The target was a regulatory protein from Actinomycetota, or possibly one domain of it: MVEADVHKVRTFIRKEAVVRLPINTQNMQFIVATLPEAVIDFESKQPRIDSDGQPISAVGLIALGADGAEILSVKVAGQPKGLTQGSLVKVTGLLATTWQMGDRHGVSFRAEGIEPLNPPRTASAA

The starting binder was a 126-residue nanobody: QVQLVESGGGLVQPGGSLRLSCAASGSIGSINLRGWYRQAPGKQRELVAHIINNGLTIYADSVKGRFTISRDNAKNTVYLQMNSLKPEDTAVYYCNEFGIRFRGGSPGDADSTNSWGQGTQVTVSS

Modelled complex:
Amino acid sequence: MVEADVHKVRTFIRKEAVVRLPINTQNMQFIVATLPEAVIDFESKQPRIDSDGQPISAVGLIALGADGAEILSVKVAGQPKGLTQGSLVKVTGLLATTWQMGDRHGVSFRAEGIEPLNPPRTASAA
Amino acid sequence: QVQLVESGGGLVQPGGSLRLSCAASGSIGSINLRGWYRQAPGKQRELVAHIINNGLTIYADSVKGRFTISRDNAKNTVYLQMNSLKPEDTAVYYCNEFGIRFRGGSPGDADSTNSWGQGTQVTVSS
């Protein structure tokens, strides 16, 4: 819990003036680079839990777009199932969130869902 | 860095075929994607096709059913068979390889690279 000092709280709130940028994934493909891992809270050493009581997982994804590929660490509530390294996934609700803390800043990624893109429906004929 | 050598471009009539080759000097990491992007004059670069080291293929919708990507592991070479070529396929085709190398024991501790070829011209014209 943040200390009750009003000036300290207002400073943290200013530093948490976060820009949320929904990412259009229509022209992107996503490939599993690392399997889901529980996000561990640094202070408590316990798994981080979202407001609905679900553990948060981080998934390494290769985002393949118009200018090549990038690796992203994408957080998602729960633990996505059926992911294998090197497989395609559908990512829904991808959100980039900028953050600032003092003189440090960065971008974090979150998704509403990460699901396997289908097994083959006609693999028997090939 | 991976060195990429492309070949197989040229001039062809509509409905014709070409086969592009992309030979690599090596392969980086446990996950790598190799394939092609293309850029027509005055247009943005776009993804064409990629093959992942596990055999999975990715195609742009505009080329599905007409283009086939394949790999010869012994020659470390990726091929793009382009059939039923149309004037809108006219572009410089760039070979690309994206690789991920995991350092240390953490899945989130990954280095990535993009390597690009010099490009080969494909012209589809009467």

Residues are numbered sequentially along each chain, without an antibody numbering scheme. All structures, and all gains, losses and ties in affinity, were computed rather than measured.

The site comprised hydrophobic strand residues of the target, notably I31, A33, I62, L64 and I71, together with loops at G65–G68 and Q85–L88. The nanobody engaged it through all three CDRs and framework residues Y37, L47 and W116. Each variant was built on and compared with the current lead, initially the starting binder.

## Variant 1

Incorporating I52F and N114D was predicted to leave affinity about the same, and neither was kept. In CDR2, the larger F52 exchanged target I31 for Q85 and G86. In CDR3, D114 lost the hydrogen bond from N114 to the target's A69 backbone. The new packing may have offset these losses.

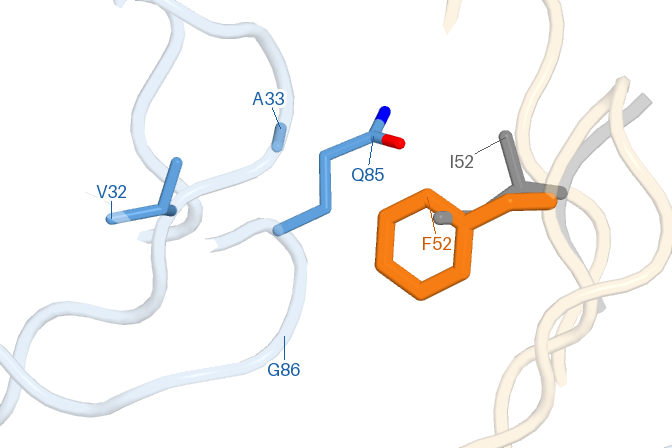
I52F is shown near target Q85 and G86, with the old binder overlaid on the new pose, the old side chain gray, the new orange and target residues blue. These views use one predicted model apiece and draw its polar contacts as dashes; some don't hold up in repeat predictions, and the text doesn't count them.

## Variant 2

S30D and P107V made the nanobody a better predicted binder, and both entered the current lead. P107 in CDR3 had rested on target T34, whereas V107 lay along I71, L72 and S73. D30 in CDR1 gave up a marginal contact with target Q85. A branched hydrophobe against the strand plausibly explained the gain, although neither mutation was tested alone.

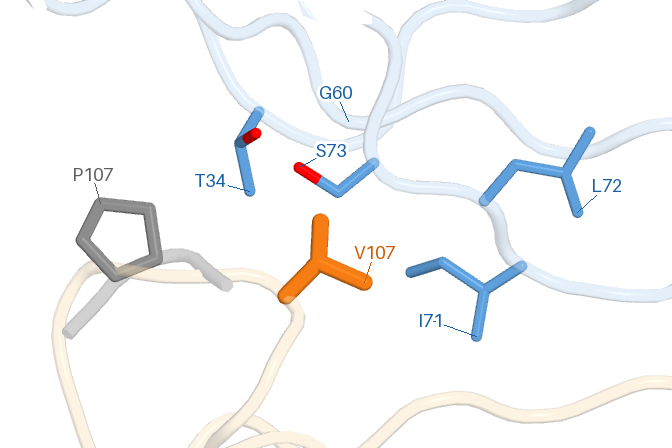
P107V is shown with target T34, I71, L72 and S73, the old binder overlaid on the new pose.

## Variant 3

Under I31L and F102Q, modelled binding was essentially unaffected, and the current lead stood. L31 in CDR1 kept target I62 and Q85 while trading A33 for G86. Q102 in CDR3 only grazed target T34, where phenylalanine had covered both A33 and T34, suggesting that this ring was dispensable.

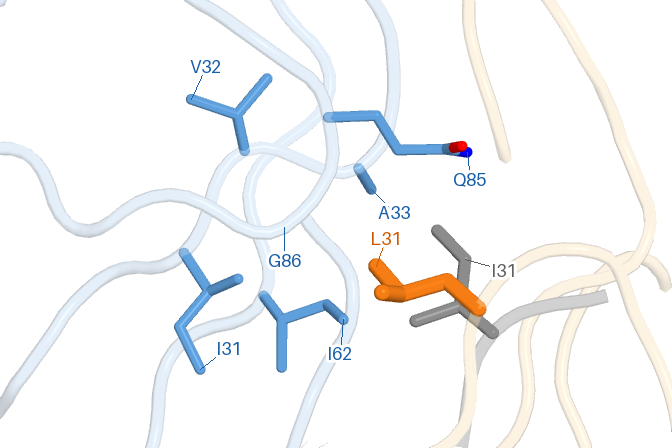
I31L is shown among target A33, I62, Q85 and G86.

## Variant 4

With L33E and L56V, the predicted association was far weaker than in the current lead, and both were discarded. L33 in CDR1 had packed against target I31 and L64, but glutamate merely brushed I62. In CDR2, the shorter V56 lost target S87 and scarcely reached L88. Placing a charge on a nonpolar patch probably compounded the lost packing.

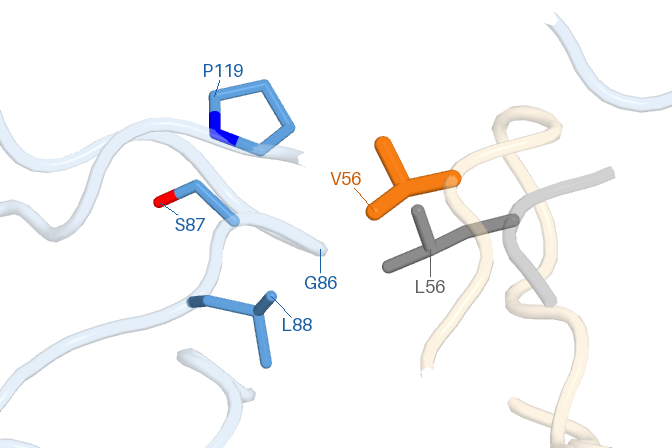
L56V is shown beside target S87 and L88.

## Variant 5

I31V and F98I were expected to lower affinity sharply and were not retained. V31 no longer reached target A33, and I98 in CDR3 contacted target G68 and A69 instead of I62 and A69. Binder N54 also lost its hydrogen bond to the target's G86 backbone. The smaller side chains may have left the hydrophobic interface underfilled.

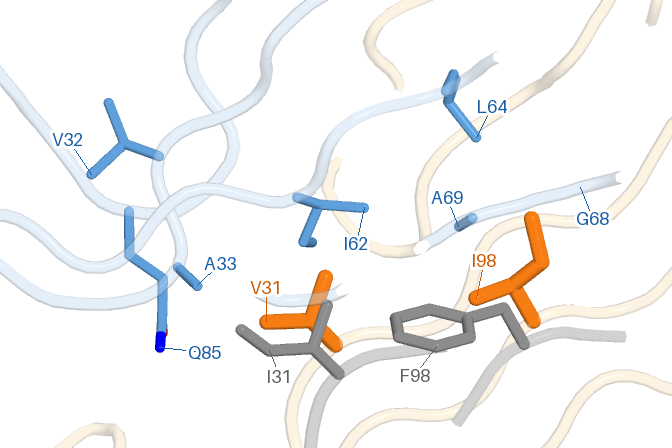
I31V and F98I are shown with target A33, I62, G68 and A69.

## Variant 6

For L33Y with I58V, computed affinity declined steeply, leaving the current lead in place. Y33 met target I62 instead of I31 and L64, while V58 in CDR2 gave up target Q29, I31, L64 and L88. Binder L47, I52 and N54 also lost contacts, suggesting that the altered side-chain shapes unsettled the surrounding interface.

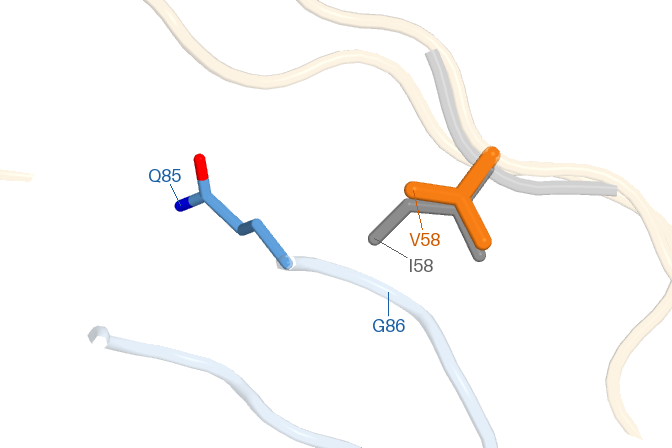
I58V is shown with target Q85 and G86, the old binder overlaid on the new pose.

## Variant 7

Incorporating I31Q and N114Y was predicted to reduce affinity greatly, and both were dropped. Binder I31 had lain against target A33, I62 and Q85, with N114 just touching A69. The variant could not be placed reliably, so its contacts were unknown, and a mismatch between polar glutamine and that largely nonpolar surface remained conjecture.

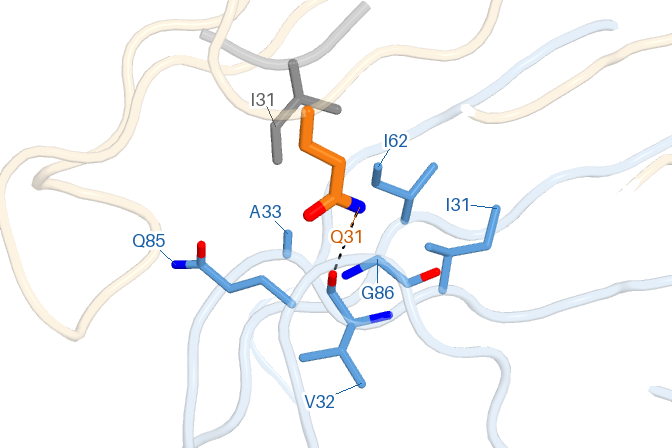
I31Q is shown with target A33, I62 and Q85.

## Variant 8

F102L and G105I made little difference to predicted binding and were not adopted. In CDR3, L102 retained target T34 but lost A33, while I105 packed against target E37, which glycine had only skimmed. These peripheral changes may have balanced each other.

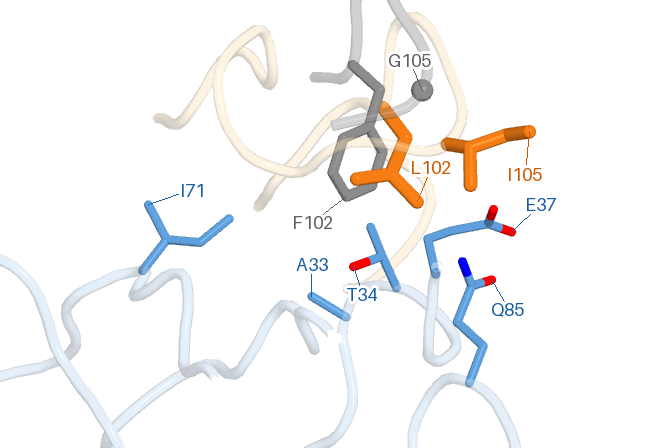
F102L and G105I are shown near target A33, T34 and E37.

## Variant 9

Under I31F and V107A, modelled binding was much the same, so the current lead remained. F31 lost target A33 but added target I31 and G86, whereas the smaller A107 kept target I71 and S73 without L72. Broader aromatic packing may have compensated for the trimmed valine.

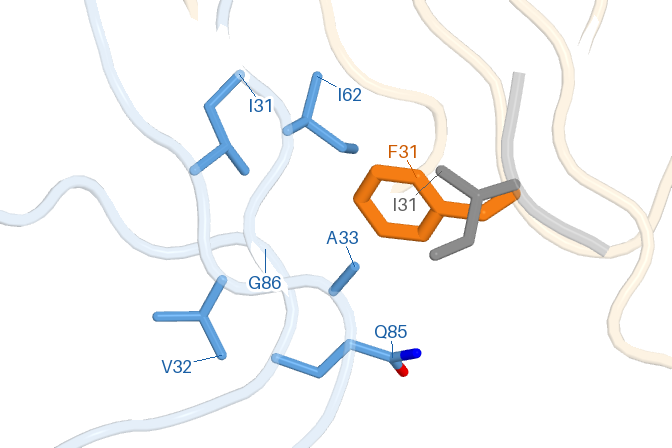
I31F is shown against target I31, I62, Q85 and G86.

## Variant 10

With N32S and S112T, the predicted association was stronger than in the current lead, and both were carried forward. Position 32 in CDR1 made no consistent target contact before or after, and T112 in CDR3 gained only a glancing one with target I71. The contacts did not explain the improvement.

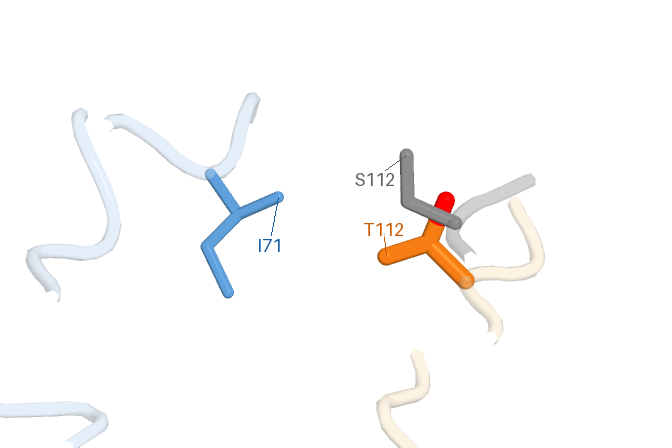
S112T is shown near target I71.

## Variant 11

Y59F and I100Q were expected to lower affinity and were rejected. Position 59 in CDR2 had no stable target contact in either form. I100 in CDR3 had bridged target I62 and I71, but glutamine kept only I71, and its amide probably suited these aliphatic neighbours less well.

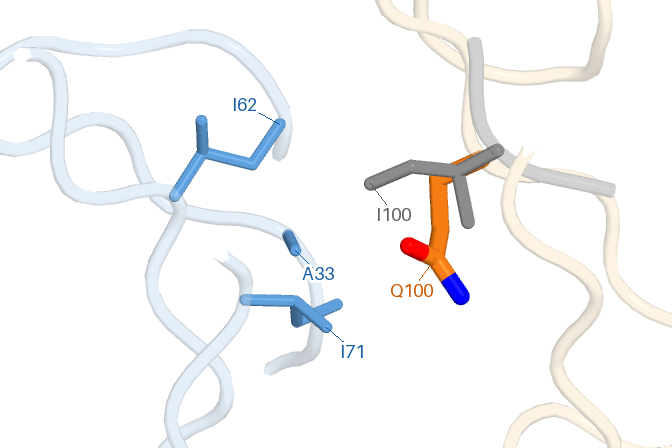
I100Q is shown with target A33, I62 and I71.

## Variant 12

For I52L with G99R, computed affinity improved, and both joined the current lead. L52 shifted from target I31 to G86, while R99 in CDR3, like glycine, made no lasting target contact. Binder L56 gained target I31, F102 gained target I71, and N114 hydrogen-bonded to the target's A69 backbone, although binder I31 lost target Q85. The benefit may have come from this wider adjustment and could not be assigned to either mutation.

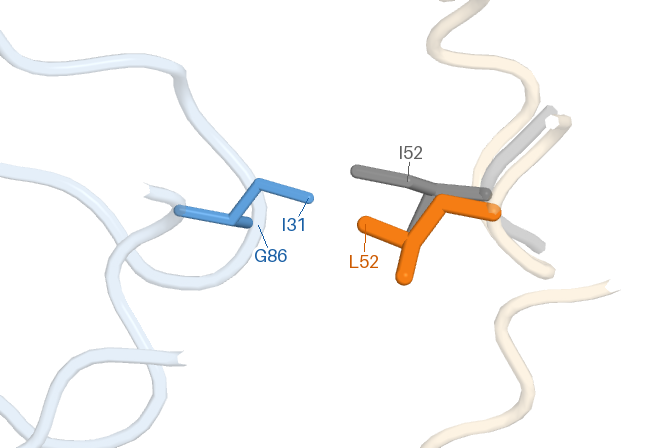
I52L is shown with target I31 and G86.

## Variant 13

Incorporating L33E and L56W was predicted to reduce affinity, and neither was kept. E33 left target I31 and L64 for I62, and the bulky W56 left target I31 and L88 for P119. New packing by binder L52 and T112 apparently could not make up for the disturbed hydrophobic patch.

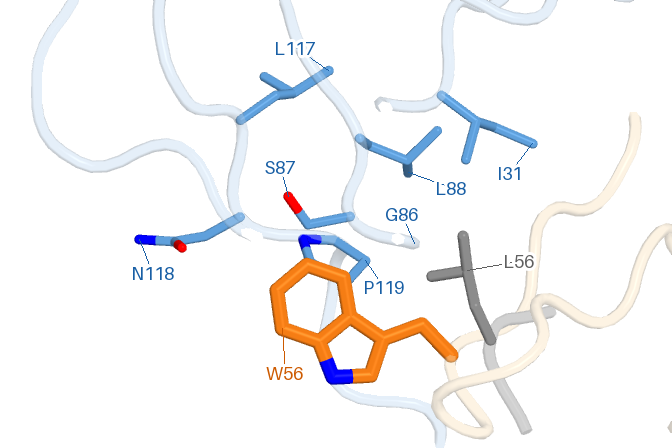
L56W is shown with target I31, L88 and P119.

## Variant 14

F98D and F102Y made the nanobody a far worse predicted binder and were discarded. D98 and Y102 formed hydrogen bonds to the target backbone at A69 and A33, respectively, but lost packing against I62 and I71. Binder N114 also lost its bond to target A69. The new polar contacts probably could not repay the cost of replacing a packed ring with a carboxylate.

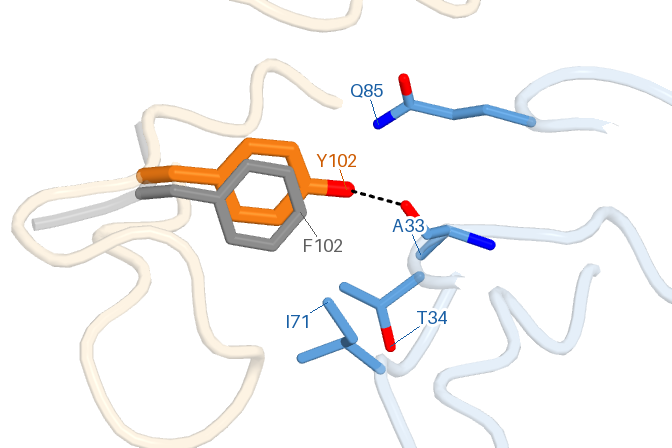
F102Y is shown beside target A33, T34 and I71.

## Variant 15

Under L33Y and F102L, modelled binding was far worse, and the current lead stood. Y33 kept target L64 but exchanged target I31 for A69, while binder L47 and H50 both lost target L64. L102 held only target T34. Since F102L had been tolerated in variant 8, the bulk of tyrosine seemed the likelier cause, though the backgrounds differed.

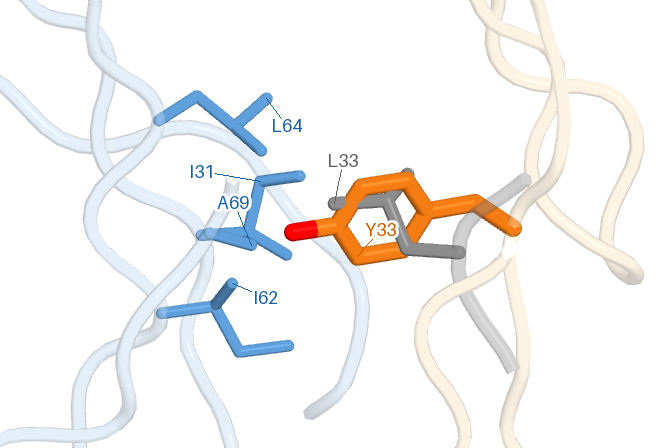
L33Y is shown among target I31, I62, L64 and A69.

## Variant 16

With N96M and F98Y, the predicted association was about as strong as in the current lead, which was retained. M96 in CDR3 firmed up a faint contact with target G68. Y98 preserved the ring's packing against target I62, A69 and E70 and added a hydrogen bond to the I71 backbone. The ring thus appeared to matter more than the extra bond.

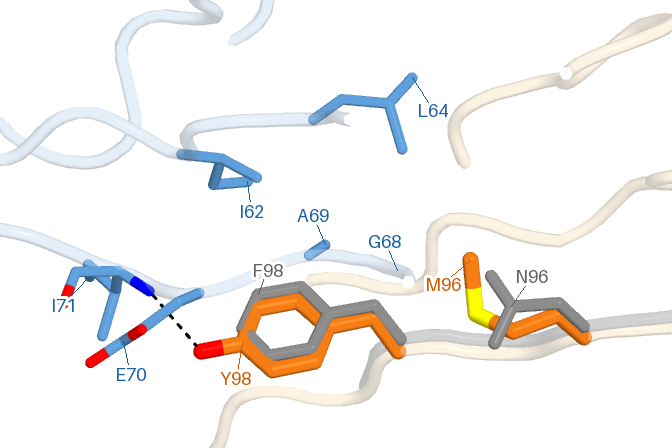
F98Y and N96M are shown with target I62, G68, A69, E70 and I71.

## Variant 17

L52N and N54F were expected to leave affinity roughly intact and were not adopted. The two CDR2 positions swapped roles: N52 took over the hydrogen bond to the target's G86 backbone, and F54 packed against target Q85 and G86. This loop seemed to accept either arrangement.

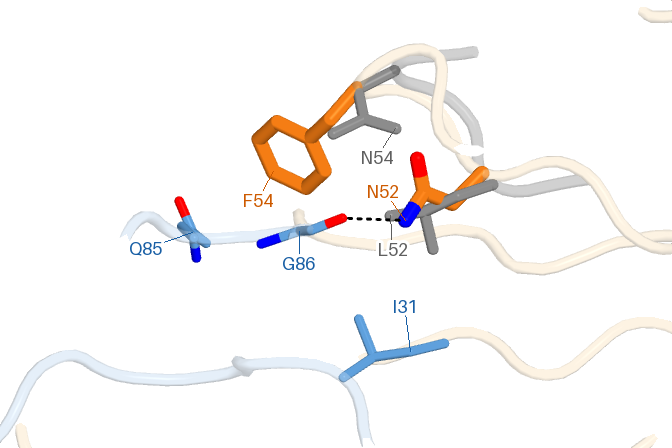
N54F and L52N are shown near target I31, Q85 and G86.

## The final design

The best design was variant 12, which carried S30D, N32S, I52L, G99R, P107V and S112T. It had a confidently modelled interface and was predicted to bind far better than the starting nanobody.

Its sequence was: QVQLVESGGGLVQPGGSLRLSCAASGSIGDISLRGWYRQAPGKQRELVAHILNNGLTIYADSVKGRFTISRDNAKNTVYLQMNSLKPEDTAVYYCNEFRIRFRGGSVGDADTTNSWGQGTQVTVSS

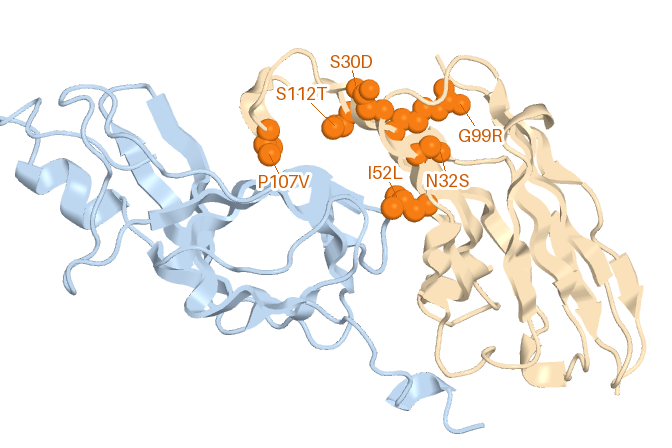
The final complex is shown with the target pale blue, the binder pale orange and side chains that differ from the start as orange spheres.

The predictions favored closely fitted hydrophobic cover over target I31, I62, L64, I71 and L88. On the binder, this meant leucines at 33 and 56, isoleucines at 58 and 100, an aromatic ring at 98, a sizeable hydrophobe at 31 and a small one at 107, with L47 and H50 against target L64. Binder Y37, N54 and N114 supplied hydrogen bonds to the target backbone, while positions 52 and 102 were more permissive.

The predictions disfavored variants with charge or aromatic bulk at binder position 33, no ring at 98, glutamine at 31 or 100, valine at 31, 56 or 58, or tryptophan at 56. Extra hydrogen bonds did not appear to make up for lost central packing. Because every variant combined two mutations, these preferences at single positions remained inferences.